The target is competence protein ComF from Clostridium, possibly a single domain of it. Its binding site is a mostly helical surface, with a few loop residues, where hydrophobic and charged side chains mingle. The binder is an antibody Fv.

Target sequence: MPPYKNYAEDQVEHVLKSVLKDYPNICTCQKCLDDMSALALNSIKPKYVVSEEGKIYTTALNEIDKQEEISITAQVIRAVEKVSANPKHHEYR

Starting Fv sequence: VH: QVQLVQSGAEVKKPGSSVKVSCKASGGTERILLLSWVRQAPGQGLEWMGGINVPSGTANYAQKFQGRVTITADESTSTAYMELSSLRSEDTAVYYCARTTIIAPLLDFWGQGTLVTVSS VL: DIVMTQSPDSLAVSLGERATINCKSSQSLFDEKFQVHHVAWYQQKPGQPPKLLIYWASILESGVPDRFSGSGSGTDFTLTISSLQAEDVAVYYCQQNYELPFTFGQGTKVEIK

The two are predicted to dock like this:
Amino acid sequence: MPPYKNYAEDQVEHVLKSVLKDYPNICTCQKCLDDMSALALNSIKPKYVVSEEGKIYTTALNEIDKQEEISITAQVIRAVEKVSANPKHHEYR
Amino acid sequence: QVQLVQSGAEVKKPGSSVKVSCKASGGTERILLLSWVRQAPGQGLEWMGGINVPSGTANYAQKFQGRVTITADESTSTAYMELSSLRSEDTAVYYCARTTIIAPLLDFWGQGTLVTVSS
Amino acid sequence: DIVMTQSPDSLAVSLGERATINCKSSQSLFDEKFQVHHVAWYQQKPGQPPKLLIYWASILESGVPDRFSGSGSGTDFTLTISSLQAEDVAVYYCQQNYELPFTFGQGTKVEIK
């Protein structure tokens, strides 16, 4: 397994779960979740971190400033809005 | 992109009702929440209410409660706002606007419908 | 209802100069869950519907020129046009989307001096 990880993926997952918890009428099937995550990640700067056994990247992630966090939240919410308006879960495969 | 196209201008007498339509066309995006906002001549913007289109559940500003009815027909992609017991103070341009679900933003507006109430 | 108060009511600015519009809410618009302020700014040109410019006080809507910016916290918010262009002549509205009913400021008319 590669020893690197795009921390933006963890941030998107965390924010996405927090957002969707309060909106049960939004479709959360695996296809819609994947589309939301992909759309949000395509709008966010990747933040790859490399660590032995995963220990270092958690510390680096805690130093993200407030402006970056607001931007990530905005991109996740816009992704949820866009996917919910045009879900692709009926498209074959 | 989807467009919101509203019905044409109307002239009404005091005490009557008006029903303005708002049709979504020209795109594939569903409209999940829709708001109605009015603007009297030379005045600012006033949110009247909105509707969750799939459920048919509407919310109204208290000022309009009892006089406004907001409905939607998803089969025709059309929403309606009906305002009853019209007064001259109801003379305004009436807009429909898409409302985003989570951060409720009026991010896409119809062209507006002038309703004139005169005796 | 949350009252949104704009200042000034009108503003004349020379082309290429900075325009600043202030908006004050009658209560805090801060959302603890998302750590954002529920303030949006709209531009309305004559004969046109309003257009969303900024949301969450500071986030630019897609397609809006970067000469527009928003700032503020709590109850005090600002829209700034860093270098006024001719096409920026419009009325600008702040809006709270923190709670129903959504309410707007009275508007600020921006003109070329």

The prefixes H: and L: mark the binder's heavy and light chains, and unprefixed residues belong to the target. Numbering is sequential along each chain rather than by an antibody scheme. Every structure and effect described here comes from computational prediction, not from measurement.

At the start, the CDR-H3 loop meets Glu81 and a hydrophobic patch that includes Tyr23, Ile77 and Val80. Light-chain aromatic rings lie against Thr73, Ala74 and Ile77, while H:Asp107 and L:Glu61 form salt bridges with Arg78. This Fv is the initial working design.

## Variant 1: H:Ile102 and L:Ile59

Mutating H:isoleucine 102 to tyrosine and L:isoleucine 59 to valine gives worse predicted binding than the working design. Originally, H:Ile102 nestles among Val19, Tyr23, Ile77, Val80 and Glu81, and L:Ile59 touches Ala74. The variant cannot be placed reliably on the target, so its contacts are unknown. Tyrosine may be too bulky for the patch, but either mutation could be responsible, and both are dropped.

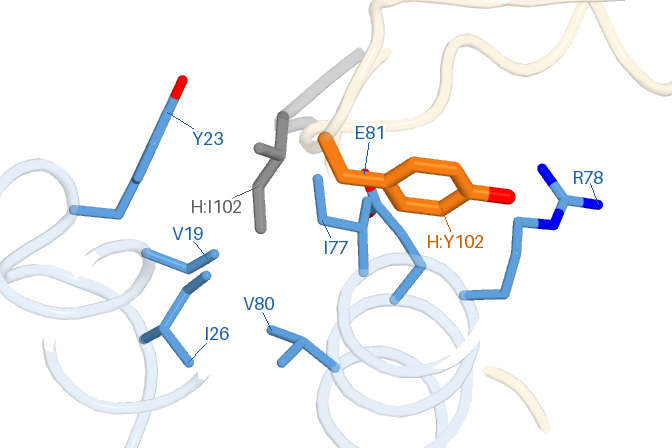
H:isoleucine 102 to tyrosine is overlaid on the earlier pose near Tyr23, Ile77, Val80 and Glu81, with the old side chain gray, the new one orange and target residues blue. Dashes in these pictures mark polar contacts in a single prediction; a bond that most other predictions lack is treated as absent in the text.

## Variant 2: H:Glu29 and H:Ile101

With H:glutamate 29 to aspartate and H:isoleucine 101 to proline, computed affinity roughly equals that of the working design. In CDR-H1, aspartate makes a hydrogen bond to Asn86, which glutamate only grazes. Proline rests against Glu81 but gives up the isoleucine's contacts with Tyr23 and Ile26 and, having no amide hydrogen, its backbone bond to Glu81. Gains and losses may offset each other, and neither mutation is kept.

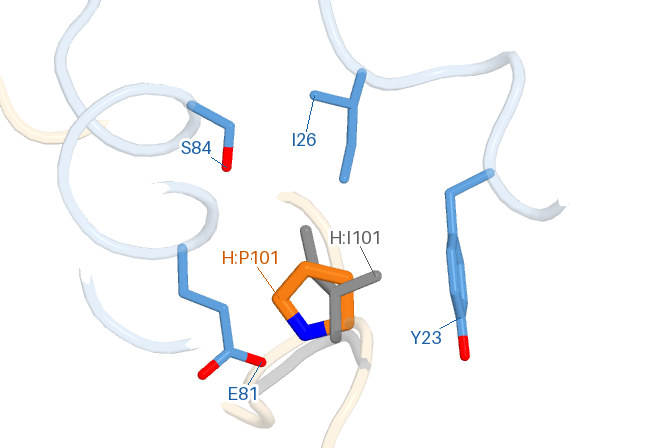
H:isoleucine 101 to proline is shown with Tyr23, Ile26, Glu81 and Ser84.

## Variant 3: H:Leu34 and L:Val39

After H:leucine 34 to serine and L:valine 39 to leucine, the modelled grip on the target is looser. Neither original residue, in CDR-H1 and CDR-L1 respectively, touches the target consistently, and the variant has no dependable binding pose. Contacts therefore offer no explanation, although the mutations may disturb the internal support of the loops. Both are discarded.

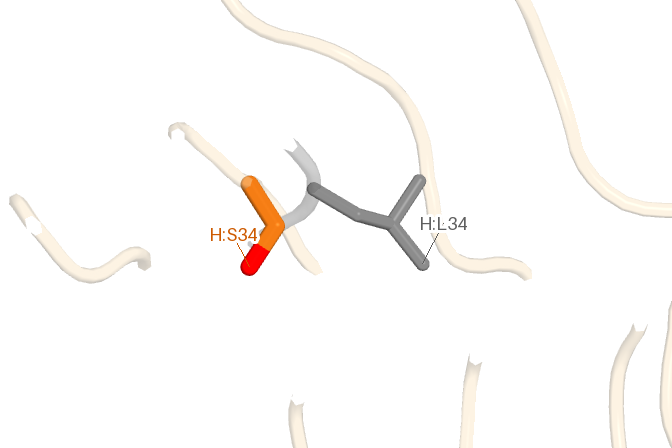
H:leucine 34 to serine is shown with no target residue close enough to draw.

## Variant 4: H:Thr28 and H:Leu33

For H:threonine 28 to lysine with H:leucine 33 to glutamine, the prediction is that binding goes up. Lysine trades the threonine's hydrogen bond to Asn86 for a glancing approach to Ala85 and Asn86, while position H:33 has no lasting contact before or after.

The new contacts appear far from these CDR-H1 sites: L:Val36 meets Ile70, and L:Ser58 hydrogen-bonds to Gln67. The Fv may be settling differently, enough to outweigh a lost bond from L:Lys33 to Ser18 and the approach of H:Arg98 to the similarly charged Arg78. Neither mutation can be credited alone, and both enter the working design.

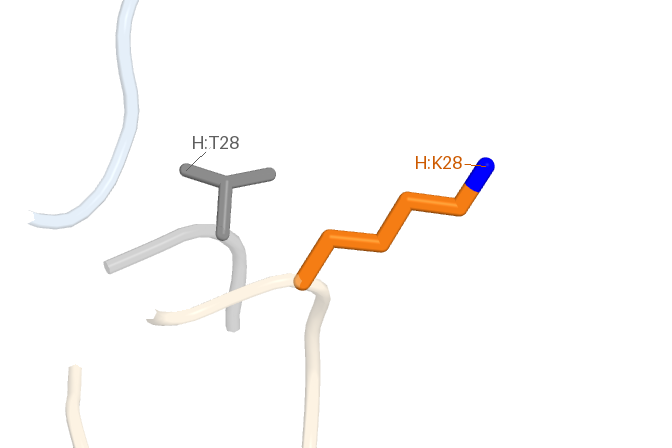
H:threonine 28 to lysine is shown with the old binder overlaid on the new pose and no target residue within drawing range.

## Variant 5: H:Ala103

Modelling suggests that the binder gains affinity on mutating H:alanine 103 to leucine. This CDR-H3 alanine makes no persistent contact, whereas leucine reaches Ile77 and Arg78 and its backbone hydrogen-bonds to Glu81. H:Leu105 also comes to rest on Arg78, although H:Ile101 leaves Tyr23 and H:Ile102 leaves Val19.

Arginine has a hydrocarbon stem beneath its charged tip, and covering that stem together with Ile77 plausibly explains the gain. The mutation is carried forward.

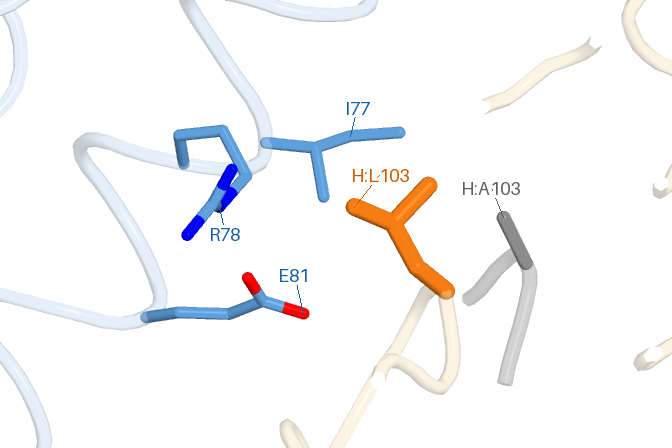
H:alanine 103 to leucine is shown with Ile77, Arg78 and Glu81.

## Variant 6: H:Leu105

Changing H:leucine 105 to asparagine is expected to weaken binding greatly. The polar amide does not maintain the leucine's contact with Arg78, which also loses H:Leu103 and its salt bridge to H:Asp107. The leucine thus seems to help organize several CDR-H3 contacts around one target residue, and it stays.

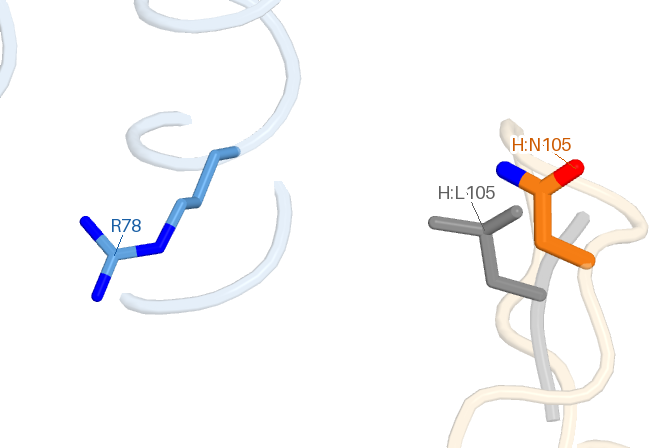
H:leucine 105 to asparagine is shown beside Arg78.

## Variant 7: L:Tyr55

Mutating L:tyrosine 55 to phenylalanine gives predicted binding about equivalent to the working design. This framework tyrosine lies against Ala74 and Arg78, and phenylalanine retains only Ala74. The hydroxyl group and this particular contact with Arg78 appear dispensable. With no gain, the working design keeps tyrosine.

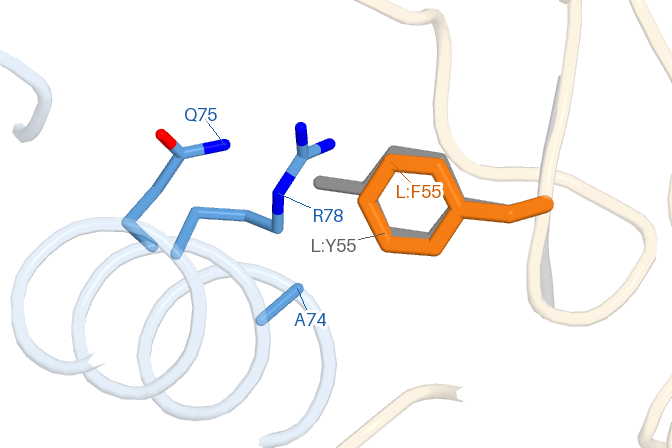
L:tyrosine 55 to phenylalanine is shown with Ala74, Gln75 and Arg78.

## Variant 8: L:Trp56 and L:Glu61

With L:tryptophan 56 to tyrosine and L:glutamate 61 to tyrosine, computed affinity falls far behind that of the working design. In CDR-L2, the broad tryptophan ring spans Ile70, Thr73, Ala74 and Ile77, but its smaller replacement covers only Ala74. Neutral L:Tyr61 merely brushes Arg78 where glutamate forms a salt bridge, and H:Leu103 and H:Leu105 both lose Arg78. Reduced coverage and lost charge pairing could each matter, but this variant cannot separate them. Neither mutation is kept.

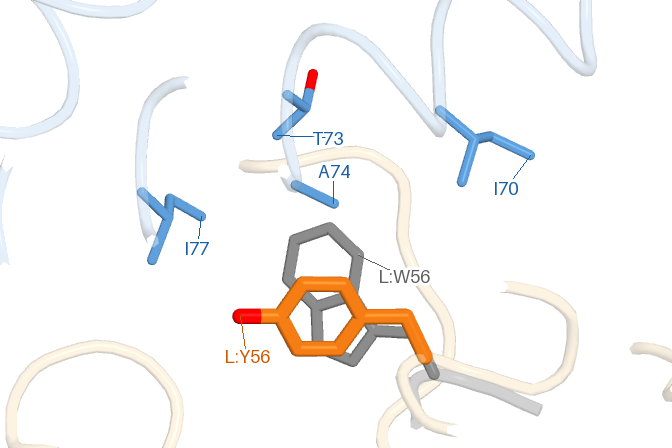
L:tryptophan 56 to tyrosine is shown with Ile70, Thr73, Ala74 and Ile77.

## Variant 9: L:Tyr55

After L:tyrosine 55 to glutamate, the predicted hold on the target is looser than before. Glutamate forms a new salt bridge with Arg78, but contact with Ala74 disappears, and H:Leu103 and H:Leu105 come away from Arg78. Since phenylalanine is tolerated here, a ring against Ala74 seems worth more than another acid for an arginine that already has acidic partners. Tyrosine remains.

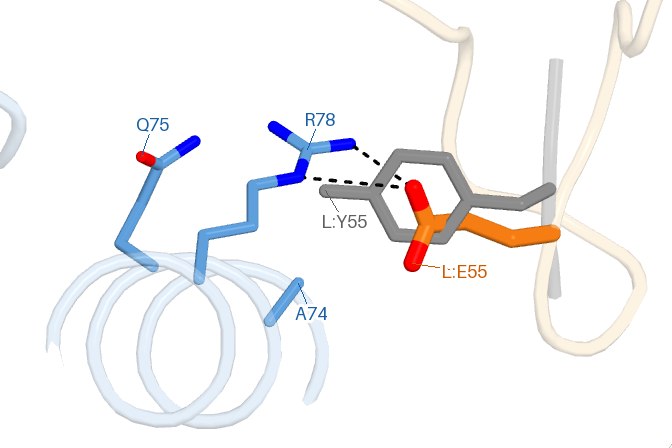
L:tyrosine 55 to glutamate is shown with Ala74, Gln75 and Arg78.

## Variant 10: H:Ile102

For H:isoleucine 102 to threonine, the prediction is that binding drops sharply. Threonine keeps Ile77 and the backbone bond to Glu81, and adds hydrogen bonds to Tyr23 and Glu81. However, it loses the isoleucine's close fit against Tyr23, Val80 and Glu81, and H:Leu105 leaves Arg78. Interface hydrogen bonds replace bonds to water, so they probably repay little of the lost hydrophobic burial. The mutation is dropped.

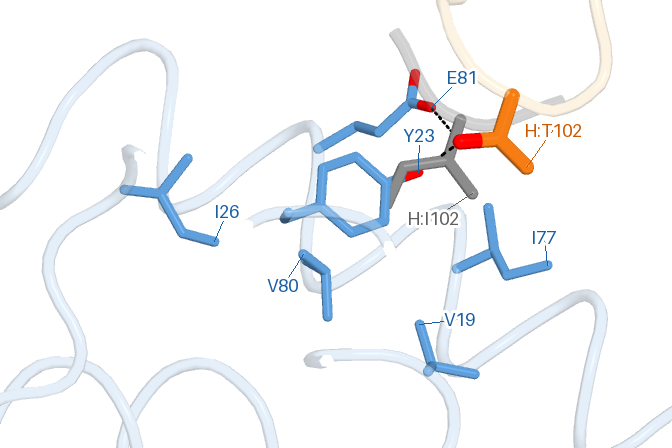
H:isoleucine 102 to threonine is shown with Tyr23, Ile77, Val80 and Glu81.

## Variant 11: H:Leu103

Modelling suggests that the binder loses a great deal of affinity on mutating H:leucine 103 to glutamate. The contacts with Ile77 and Arg78 and the backbone bond to Glu81 give way to a faint touch on Glu81. Elsewhere, H:Leu105, L:Phe34 and L:Trp56 also lose contacts. A carboxylate likely suits neither hydrophobic Ile77 nor acidic Glu81, and it forms no salt bridge with Arg78. Leucine stays.

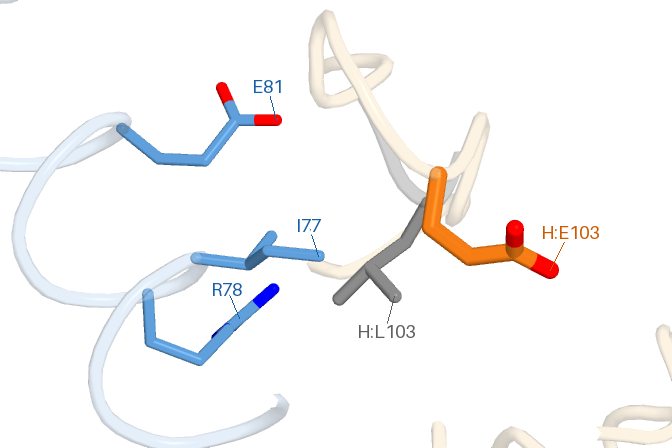
H:leucine 103 to glutamate is shown with Ile77, Arg78 and Glu81.

## Variant 12: L:Glu61

On its own, L:glutamate 61 to tyrosine is expected to weaken binding. The salt bridge to Arg78 vanishes, and tyrosine finds no stable partner. Arg78 also parts from H:Leu103, H:Leu105 and H:Asp107, suggesting that the glutamate positions it for the heavy chain. The loss is smaller than in variant 8, which implies that replacing L:Trp56 adds its own cost there. Glutamate is retained.

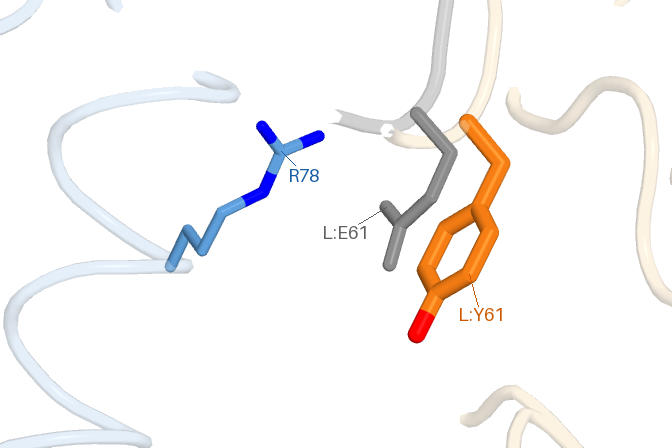
L:glutamate 61 to tyrosine is shown beside Arg78.

## Variant 13: H:Leu105

Mutating H:leucine 105 to glutamine gives far worse predicted binding than the working design. Glutamine fails to hold the leucine's contact with Arg78, and H:Leu103 loses that residue too. Amides of different lengths fare similarly here, which points to polarity more than reach as the problem. The working design is unchanged.

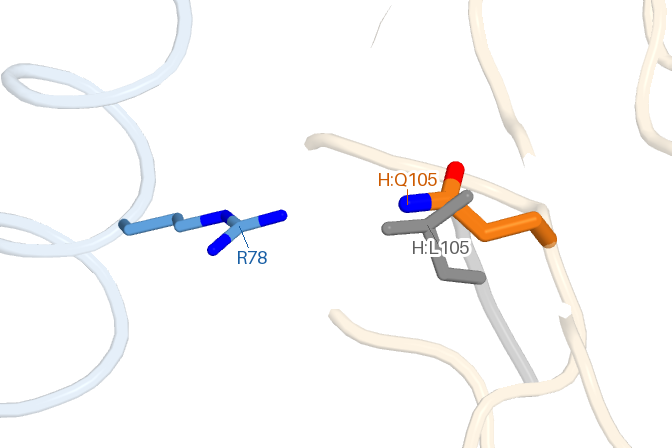
H:leucine 105 to glutamine is shown beside Arg78.

## Variant 14: H:Ile102

With H:isoleucine 102 to serine, computed affinity trails that of the working design. Like threonine, serine hydrogen-bonds to Tyr23 and Glu81 and keeps the backbone bond, but it preserves none of the isoleucine's nonpolar contacts. Lost burial is again the likely cause, although the contacts do not explain why serine costs less than threonine. Isoleucine stays.

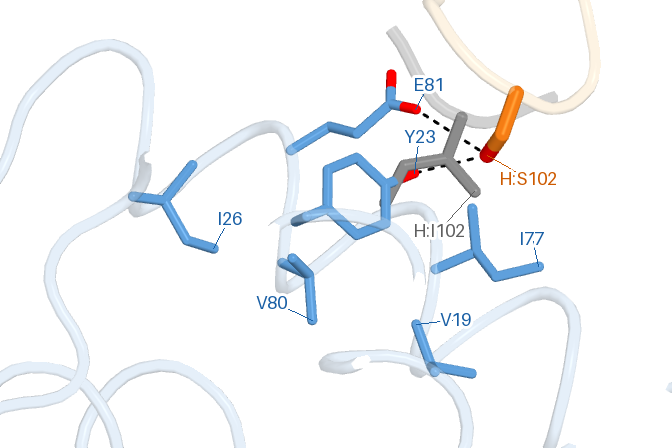
H:isoleucine 102 to serine is shown with Tyr23, Ile77, Val80 and Glu81.

## Variant 15: H:Pro104

After H:proline 104 to lysine, the modelled grip on the target is tighter. Proline, between the CDR-H3 leucines, has no regular target contact, and lysine only skims Glu81. So slight a contact does not explain the gain, though longer-range attraction to Glu81 or a less constrained backbone might contribute. The mutation joins the working design.

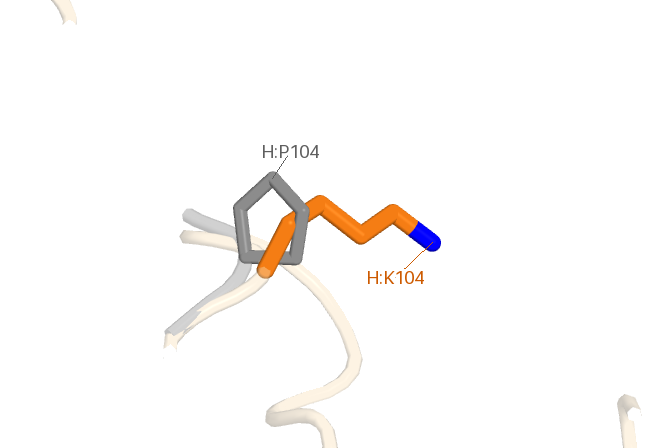
H:proline 104 to lysine is shown with no target residue near enough to draw.

## The final design and the target's preferences

The best design combines H:threonine 28 to lysine, H:leucine 33 to glutamine, H:alanine 103 to leucine and H:proline 104 to lysine. Its predicted binding is far better than that of the starting Fv, and its interface is modelled with confidence.

Final Fv sequence: VH: QVQLVQSGAEVKKPGSSVKVSCKASGGKERILQLSWVRQAPGQGLEWMGGINVPSGTANYAQKFQGRVTITADESTSTAYMELSSLRSEDTAVYYCARTTIILKLLDFWGQGTLVTVSS VL: DIVMTQSPDSLAVSLGERATINCKSSQSLFDEKFQVHHVAWYQQKPGQPPKLLIYWASILESGVPDRFSGSGSGTDFTLTISSLQAEDVAVYYCQQNYELPFTFGQGTKVEIK

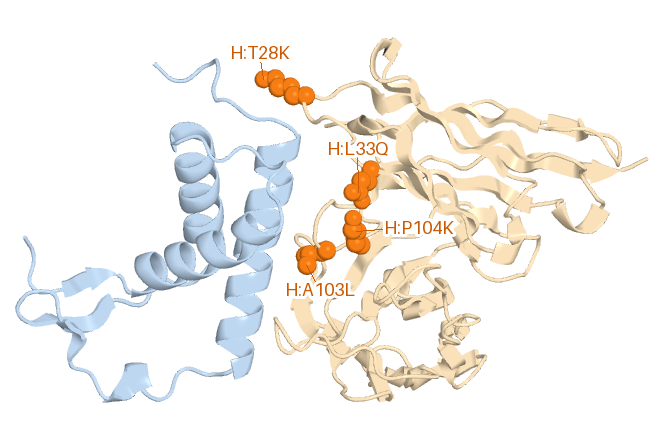
The whole final complex is shown with the target pale blue, the binder pale orange and side chains that differ from the start as orange spheres.

The predictions favor a hydrophobic CDR-H3 face: H:Ile102 against Tyr23, Ile26, Ile77 and Val80, H:Leu103 across Ile77 and Arg78, and H:Leu105 along Arg78. Glu81 takes hydrogen bonds from the loop's backbone and H:Thr100, while Arg78 pairs with acids at L:61 and H:107. On the light chain, the predictions favor a broad tryptophan ring at L:56 and either tyrosine or phenylalanine at L:55. They also favor H:Lys104 and the pair H:Lys28 and H:Gln33, despite little direct contact.

The changes to avoid, by the same predictions, are polar side chains at H:102, H:103 and H:105, an acid at L:55, loss of the acid at L:61 and probably a smaller ring at L:56. On this surface, a new hydrogen bond or salt bridge is generally a poor trade when it costs the nonpolar contacts around Ile77 and Arg78.